Researcher: The target is a MIP18 family-like domain-containing protein from Chloroflexota.

Target sequence: MKTQLKERKMDEQKVIQALSQVEHPEIGSTLVDLGMVKDIQVEGDHVSLKLVLPMLGIPPAIRDYMINSLQQAVADQGVKVQVALAEMTPQERQRFFMMEQQNWKG

Starting nanobody, numbered sequentially along the chain: QVKLEESGGGLVQAGGSLRLSCAASGRTFSIFAMGWFRQTPGKERELVAAIRLFSGSGHYADSVKGRFTISRDNAKSTVYLQMNSLKPEDTAVYYCAAREGRGPYKYWGPGTQVTVSS

In silico complex, binder last:
């Protein structure tokens, strides 16, 4: 009982840590720090999360790149990622653009 | 694998306006940022404006802030540079450029001449 709970909690922590390190392809910050990934829930061999976008009209190729990066981050753990799309609130968007400006590299 | 083609350059009087366009074609799915550079004879190319295609956020050289606006149309794979209140010192060849992720600008157009007469 205790050993199975410890192993499940450690596996969940590894999944969350891996997803939290995924970086934006253009912005020098992680998706989690940008407020673009939240509500990570690990359930067995599946994980669900929200990909939170600053606006509608995000280029599909860039969106799909980010989704693939999240899946690849945990692929070696045998976990499938289910992504729900969401739009940022005005406050989340303001923070996102502030961080984007601080991480501008050319 | 990515081709950039500028248009909209020409001769304009000081105080006038021009709108440059840059159409991207080929394998554009990996292009996440585009920019405009300019060059005068004997000098290095300098960044004028850049845009992230993801967010539409623009960045500008101090010399053009408030006068130039970069924008994009992702459906057309095109970026624009609206140049207002043009000055003779804006005279240069303007180059469109594109980059993959956070790397250096890898793709360049052939350039378009902008000449501002006094």
């Amino acid at each position: 009982m205790k050993t199975q709970l410890k192993e499940r909690k450690m596996d969940e922590q590894k999944v969350i840590q891996a997803l939290s390190q995924v970086e934006h392809p253009e912005i020098g910050s992680t998706l989690v720090d940008l407020g673009m990934v939240k509500d990570i829930q690990v359930e067995g061999d599946h994980v669900s999360l929200k990909l939170v976008l600053p606006m509608l009209g995000i280029p599909p190729a860039i969106r799909d790149y980010m989704i693939n990066s999240l899946q690849q981050a945990v692929a070696d753990q045998g976990v499938k990622v289910q992504v729900a799309l969401a739009e940022m609130t005005p406050q989340e968007r303001q923070r996102f653009f502030m961080m984007e400006q601080q991480n501008w590299k050319g | 694998q990515v081709k950039l083609e500028e248009s909209g350059g020409g001769l304009v009087q000081a105080g006038g306006s021009l709108r440059l366009s840059c159409a991207a074609s080929g394998r554009t799915f990996s292009i996440f940022a585009m920019g405009w550079f300019r060059q005068t004879p004997g000098k290095e190319r300098e960044l004028v404006a850049a845009i992230r295609l993801f967010s539409g956020s623009g960045h500008y050289a101090d010399s053009v802030k408030g006068r130039f606006t970069i924008s994009r149309d992702n459906a057309k794979s095109t970026v624009y540079l609206q140049m207002n209140s043009l000055k003779p010192e804006d005279t240069a060849v303007y180059y469109c450029a594109a980059r993959e992720g956070r790397g250096p600008y890898k793709y360049w157009g052939p350039g378009t001449q902008v000449t501002v007469s006094s």

Modeller: All structures and binding effects here are model predictions, and none is an experimental finding.

Researcher: Tell me if R102S, in the binder's CDR3, compromises binding.

Modeller: Yes, predicted binding is weaker. The binder's R102 forms a salt bridge with the target's E23 and lies against E26 and G28 in the same loop. Serine has neither the charge nor the reach for that bridge, which may explain the decline, though the variant has no reliable pose to inspect. The starting design remains the running best.

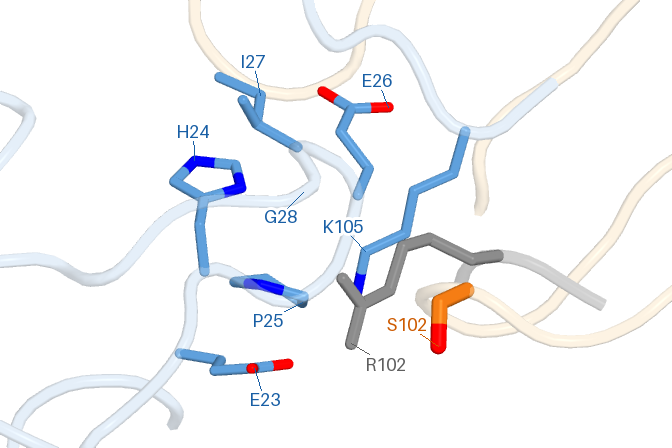
R102S beside the target loop from E23 to G28 and K105, with the old side chain gray, the new one orange and target residues blue. The close-ups each come from a single predicted structure, whose polar contacts are dashed; the description keeps to bonds found in a majority of the models.

Researcher: I'm worried S57R in CDR2 might wreck binding. Should I be?

Modeller: Binding is predicted to worsen, so S57 stays. Its hydroxyl makes a hydrogen bond to E100, in a target helix. Arginine might seem a natural partner for glutamate, but this variant cannot be placed with confidence. Perhaps the side chain is too long for a space that suits serine.

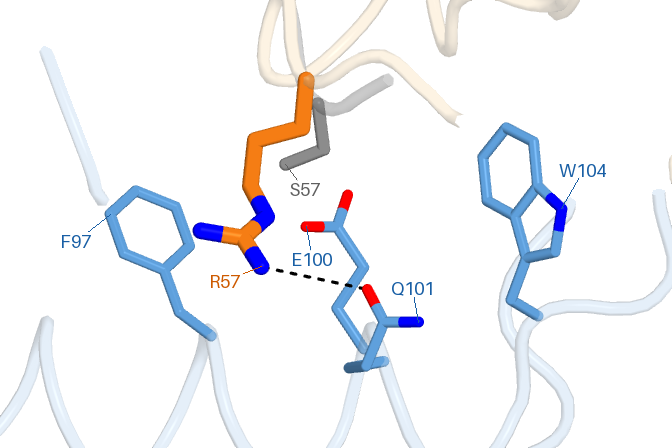
S57R with the target's F97, E100, Q101 and W104.

Researcher: Does F29Y in CDR1 make the binder less effective?

Modeller: No, it is predicted to be about equally effective. The phenylalanine only grazes the target's A61, and tyrosine rests against it more fully. An alanine methyl offers little surface and no partner for the added hydroxyl, so there is probably little to gain. The substitution is not carried forward.

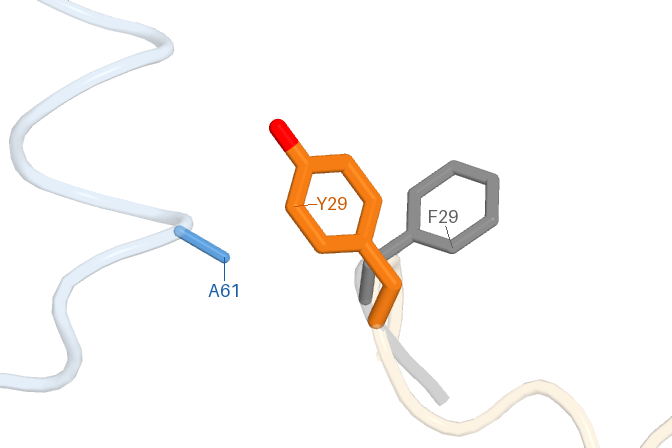
F29Y next to the target's A61.

Researcher: Should I expect R52Y in CDR2, together with G101L in CDR3, to boost binding?

Modeller: Yes, a boost is predicted, and this variant becomes the running best. The binder's R52 lies against the target's E26, I27, E100 and W104. Tyrosine keeps that packing and the hydrogen bond to E100's backbone, while giving up the salt bridge to E100 and a hydrogen bond to N103's backbone. At binder position 101, glycine hardly reaches the target's P25, whereas leucine covers P25, E26 and Y65.

Nearby, the backbones of the binder's L53 and F54 gain hydrogen bonds to E26, and its A50 meets W104, although its F32 loses contact with P25, E26 and I62. Better nonpolar packing and backbone bonding may outweigh the lost salt bridge, but this variant cannot divide the credit between the substitutions.

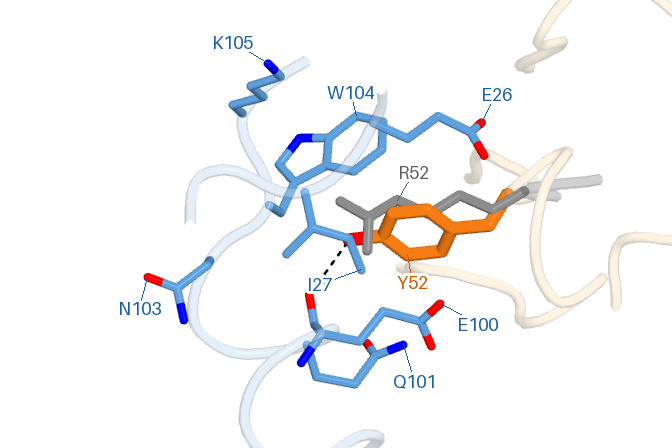
R52Y among the target's E26, I27, E100, Q101, N103, W104 and K105.

Researcher: Tell me whether A50R in CDR2 compromises binding.

Modeller: It does in the prediction, and A50 stays. Alanine simply sits against the target's W104. Arginine keeps that contact, adds a salt bridge to E26, and packs against G106 while hydrogen bonding to its backbone. The binder's S55 also gains contact with the target's F97. These gains don't explain the decline; one possibility is that fitting a large charged group here costs more than the new bonds repay.

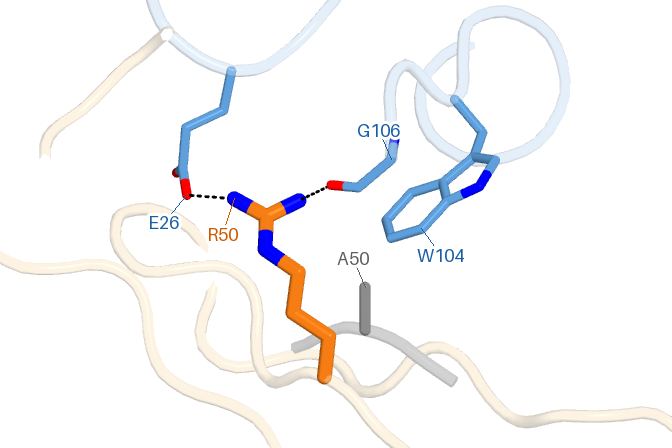
A50R with the target's E26, W104 and G106.

Researcher: Should I worry about G58N in CDR2 combined with L101I in CDR3?

Modeller: Yes, predicted binding is far worse, with no dependable pose, and neither is kept. In the running best, the binder's G58 backbone hydrogen bonds to the target's Q101, and its L101 covers P25, E26 and Y65. Asparagine could crowd that close backbone approach, while isoleucine branches nearer the backbone than leucine and could fit differently. Either or both may be responsible.

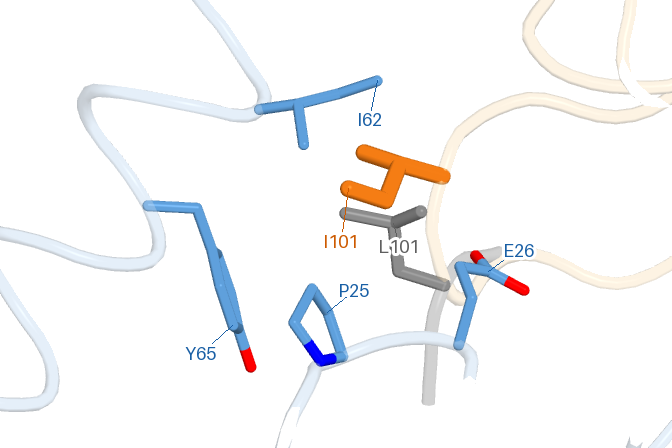
L101I with the target's P25, E26, I62 and Y65.

Researcher: Does R102Y render the binder less effective?

Modeller: Yes, far less effective by prediction, so it is dropped. In the running best, R102 pairs with the target's E23, hydrogen bonds to the H24 backbone and rests on P25. The variant's pose is uncertain, but tyrosine cannot form the salt bridge. Since serine also does poorly here, bulk alone seems no substitute for arginine.

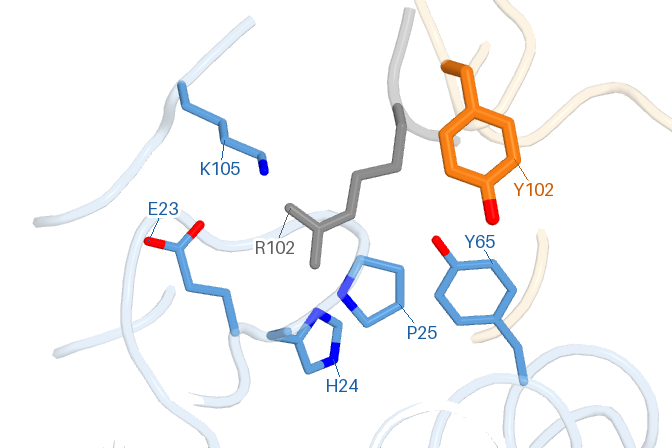
R102Y, laid onto the earlier design's pose, with the target's E23, H24, P25, Y65 and K105.

Researcher: Should I expect R102D to improve binding?

Modeller: No, expect a steep decline in modelled binding, again without a trustworthy pose. The binder's R102 sits near the target's K105, a like charge, so reversing it could look attractive. But aspartate is short and would bring a negative charge toward E23. The pairing with E23 appears to matter more than any repulsion from K105, and arginine stays.

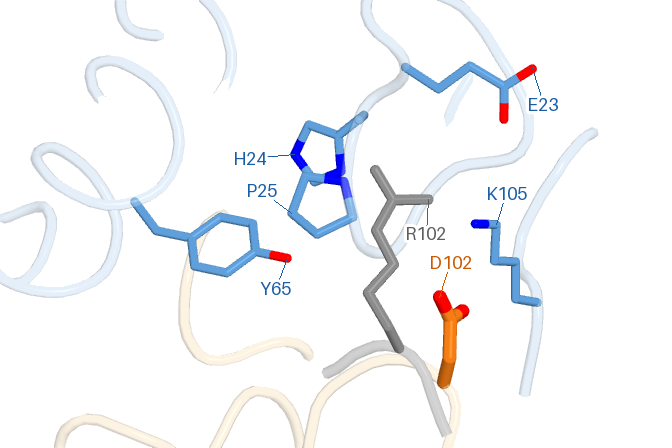
R102D with the target's E23, H24, P25, Y65 and K105.

Researcher: Tell me if Y52R, restoring the original residue, compromises binding.

Modeller: Yes, predicted binding suffers badly, and Y52 is retained. Arginine makes salt bridges to the target's E26 and E100 and hydrogen bonds to the backbones of E26 and K105. However, it lacks tyrosine's contact with I27 and its bond to the E100 backbone. The binder's F54 also loses its backbone bond to E26 and its packing on the target's P54.

Because L101 is still present, this variant shows that tyrosine matters in that setting. I infer that its ring fits between I27 and W104 and helps seat CDR2 in a way the salt bridges cannot.

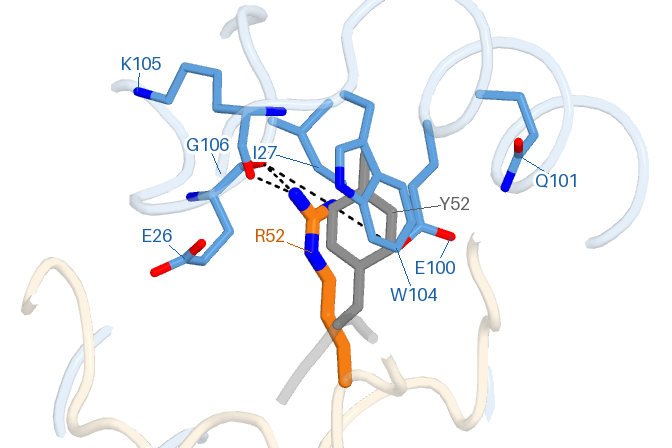
Y52R among the target's E26, I27, E100, Q101, W104, K105 and G106.

Researcher: Is S57D a cause for worry?

Modeller: Yes, binding is predicted to become much weaker. Aspartate touches the target's F97 and E100 and hydrogen bonds to Q101, but it replaces serine's hydrogen bond to E100 with a close approach of negative charges. The binder's Y52 loses its packing on E26 and I27, and its L53 loses the backbone bond to E26, despite new contacts from F32 and S55. With both arginine and aspartate faring poorly, this position seems to favor a small neutral hydrogen bond donor. Serine stays.

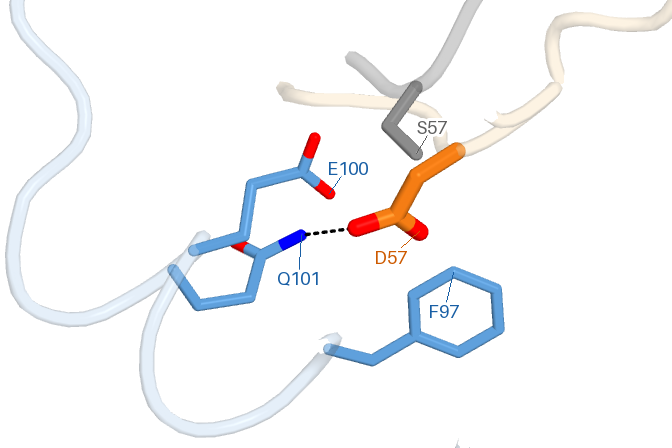
S57D with the target's F97, E100 and Q101.

Researcher: Does F54L in CDR2 leave the binder less effective?

Modeller: Yes, much less effective in the model, which finds no convincing pose. The binder's F54 occupies a largely hydrophobic pocket lined by the target's H24, M36, P54, I58, I62, M66 and F96, while its backbone bonds to E26. Leucine is also hydrophobic, but it is smaller and lacks the flat ring, so it probably cannot fill that pocket. F54 is kept.

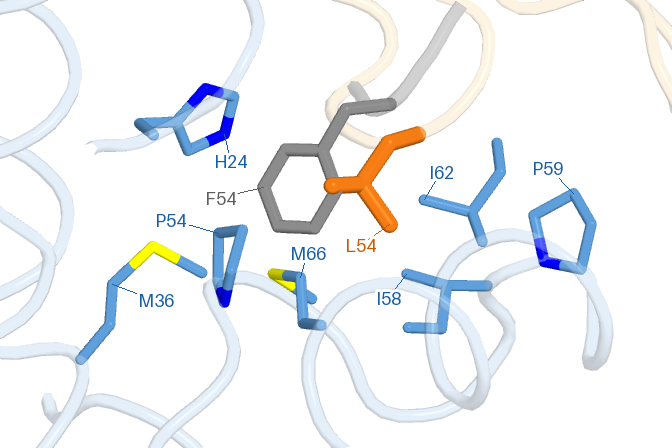
F54L among the target's H24, M36, P54, I58, P59, I62 and M66.

Researcher: Should I expect a boost from R99E and Y105I together in CDR3?

Modeller: No, a large decline is predicted, and both are discarded. The binder's R99 and Y105 each hydrogen bond to the backbone of G106, the last residue of the target sequence. Neither glutamate nor isoleucine has a side chain that normally donates such a bond, and glutamate adds negative charge near an acidic region. With an uncertain pose and both changes at once, I can't assign the loss to either.

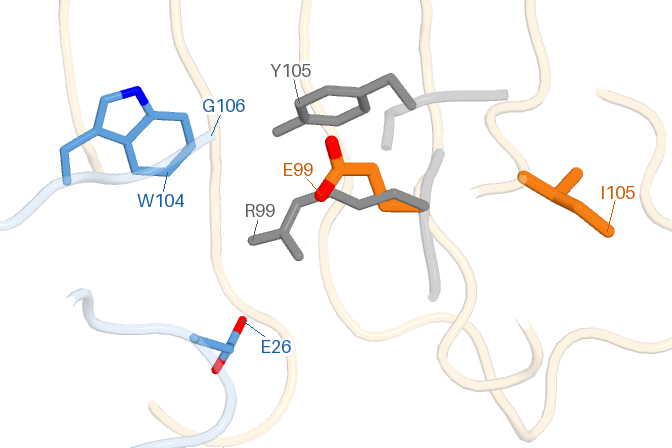
R99E and Y105I, laid onto the earlier design's pose, with the target's E26, W104 and G106.

Researcher: Tell me whether A33S in CDR1 compromises binding.

Modeller: It doesn't; it strengthens predicted binding and gives a new running best. Alanine makes only marginal contact with the target's E26, whereas serine hydrogen bonds to it. The binder's R102 also gains a backbone hydrogen bond with the backbone of P25. The hydroxyl likely helps by giving the glutamate another polar partner while adding very little bulk.

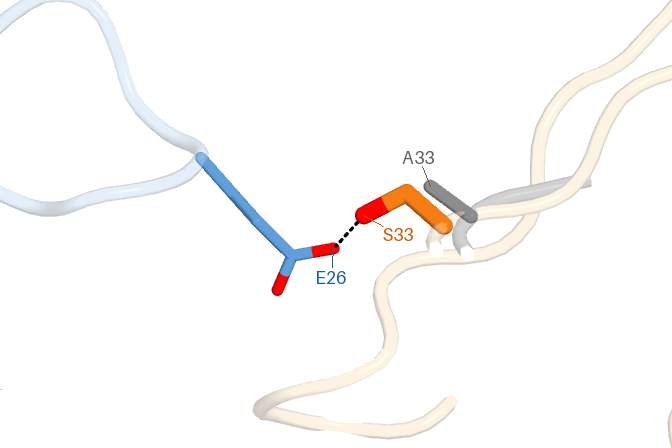
A33S next to the target's E26.

Researcher: With S33 in place, should I be worried about R102Y?

Modeller: Yes, binding is again predicted to fall sharply, and R102 stays. This time there is a pose to read. Tyrosine keeps arginine's packing on the target's P25 and Y65 but loses the E23 salt bridge and the backbone bond to P25. The binder's F54 also shifts toward P25, losing contact with the target's M36, L53 and P54. That suggests arginine helps hold the whole binder in position.

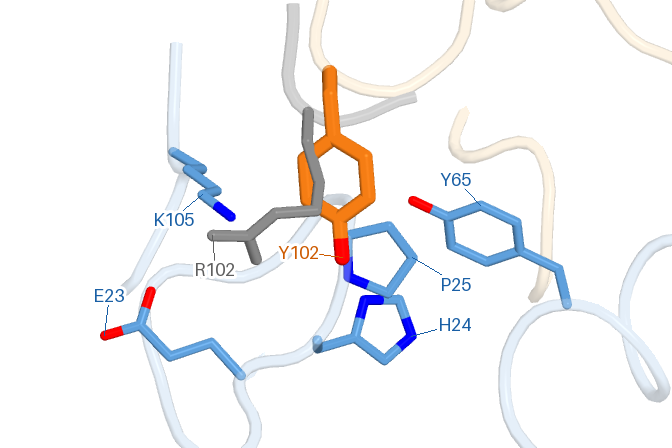
R102Y with the target's E23, H24, P25, Y65 and K105.

Researcher: Does H59V in CDR2 render the binder less effective?

Modeller: No, it is predicted to be more effective, and this becomes the running best. Histidine and valine both lie against the target's W104. Elsewhere, the binder's L53 gains contact with I62, and its R102 now touches E26 and trades the bond with P25 for one to the I27 backbone. Its L101 loses contact with E26 and I62. A compact nonpolar side chain may suit the tryptophan better, but these mixed changes don't clearly explain the gain.

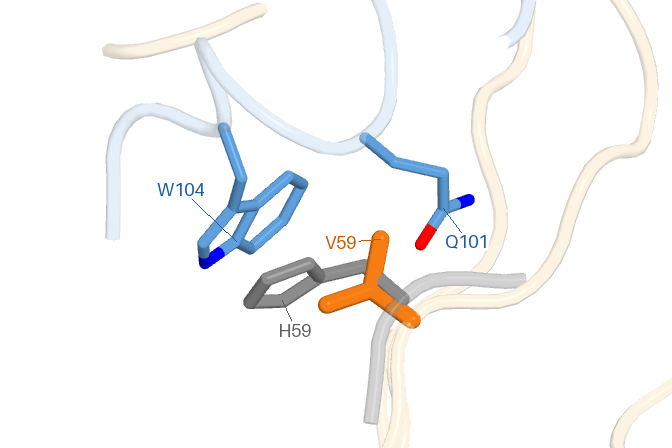
H59V with the target's Q101 and W104.

Researcher: Should I expect R99W to boost binding?

Modeller: No, expect a large drop in predicted binding, so R99 stays. It now lies along the target's W104 and hydrogen bonds to the K105 backbone. Tryptophan might be imagined stacking on W104, but no reliable pose emerges. A rigid ring system probably cannot reproduce arginine's flexible reach and polar tip.

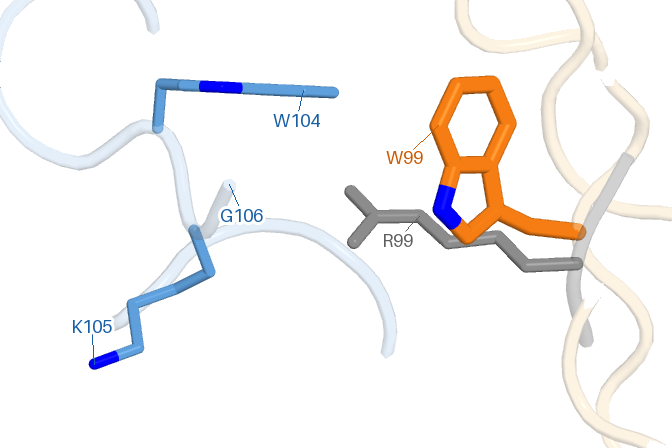
R99W, laid onto the earlier design's pose, with the target's W104, K105 and G106.

Researcher: Which design comes out best overall?

Modeller: The one carrying A33S, R52Y, H59V and G101L. It is predicted to bind far better than the starting design, with a confidently modelled interface.

Its sequence is: QVKLEESGGGLVQAGGSLRLSCAASGRTFSIFSMGWFRQTPGKERELVAAIYLFSGSGVYADSVKGRFTISRDNAKSTVYLQMNSLKPEDTAVYYCAARELRGPYKYWGPGTQVTVSS

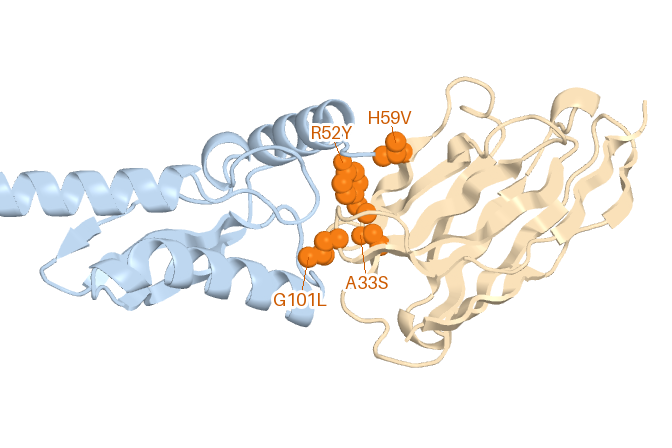
The whole final complex, with the target pale blue, the binder pale orange and side chains that differ from the start as orange spheres.

Researcher: What does this target want from a binder?

Modeller: The predictions favor an aromatic ring at binder position 54, filling the target pocket around M36, I58, I62, M66 and F96, and tyrosine at 52, against I27 and W104. On the target's acidic loop, they favor arginine at 102 for E23, and serine at 33 plus the CDR2 backbone for E26. Leucine at 101 covers P25 and Y65, though its own contribution is not isolated.

Along the target's C-terminal stretch, they favor small binder residues: serine at 57 for E100, and alanine at 50 and valine at 59 against W104. Arginine at 99 reaches the backbone just beyond.

They disfavor shrinking F54, replacing R99 or R102, and putting either charge at 57. They also disfavor arginine at 50 or 52 in the improved design, where extra salt bridges come with weaker predicted binding. Acidic as this surface is, a close fit appears to count for more than added positive charge.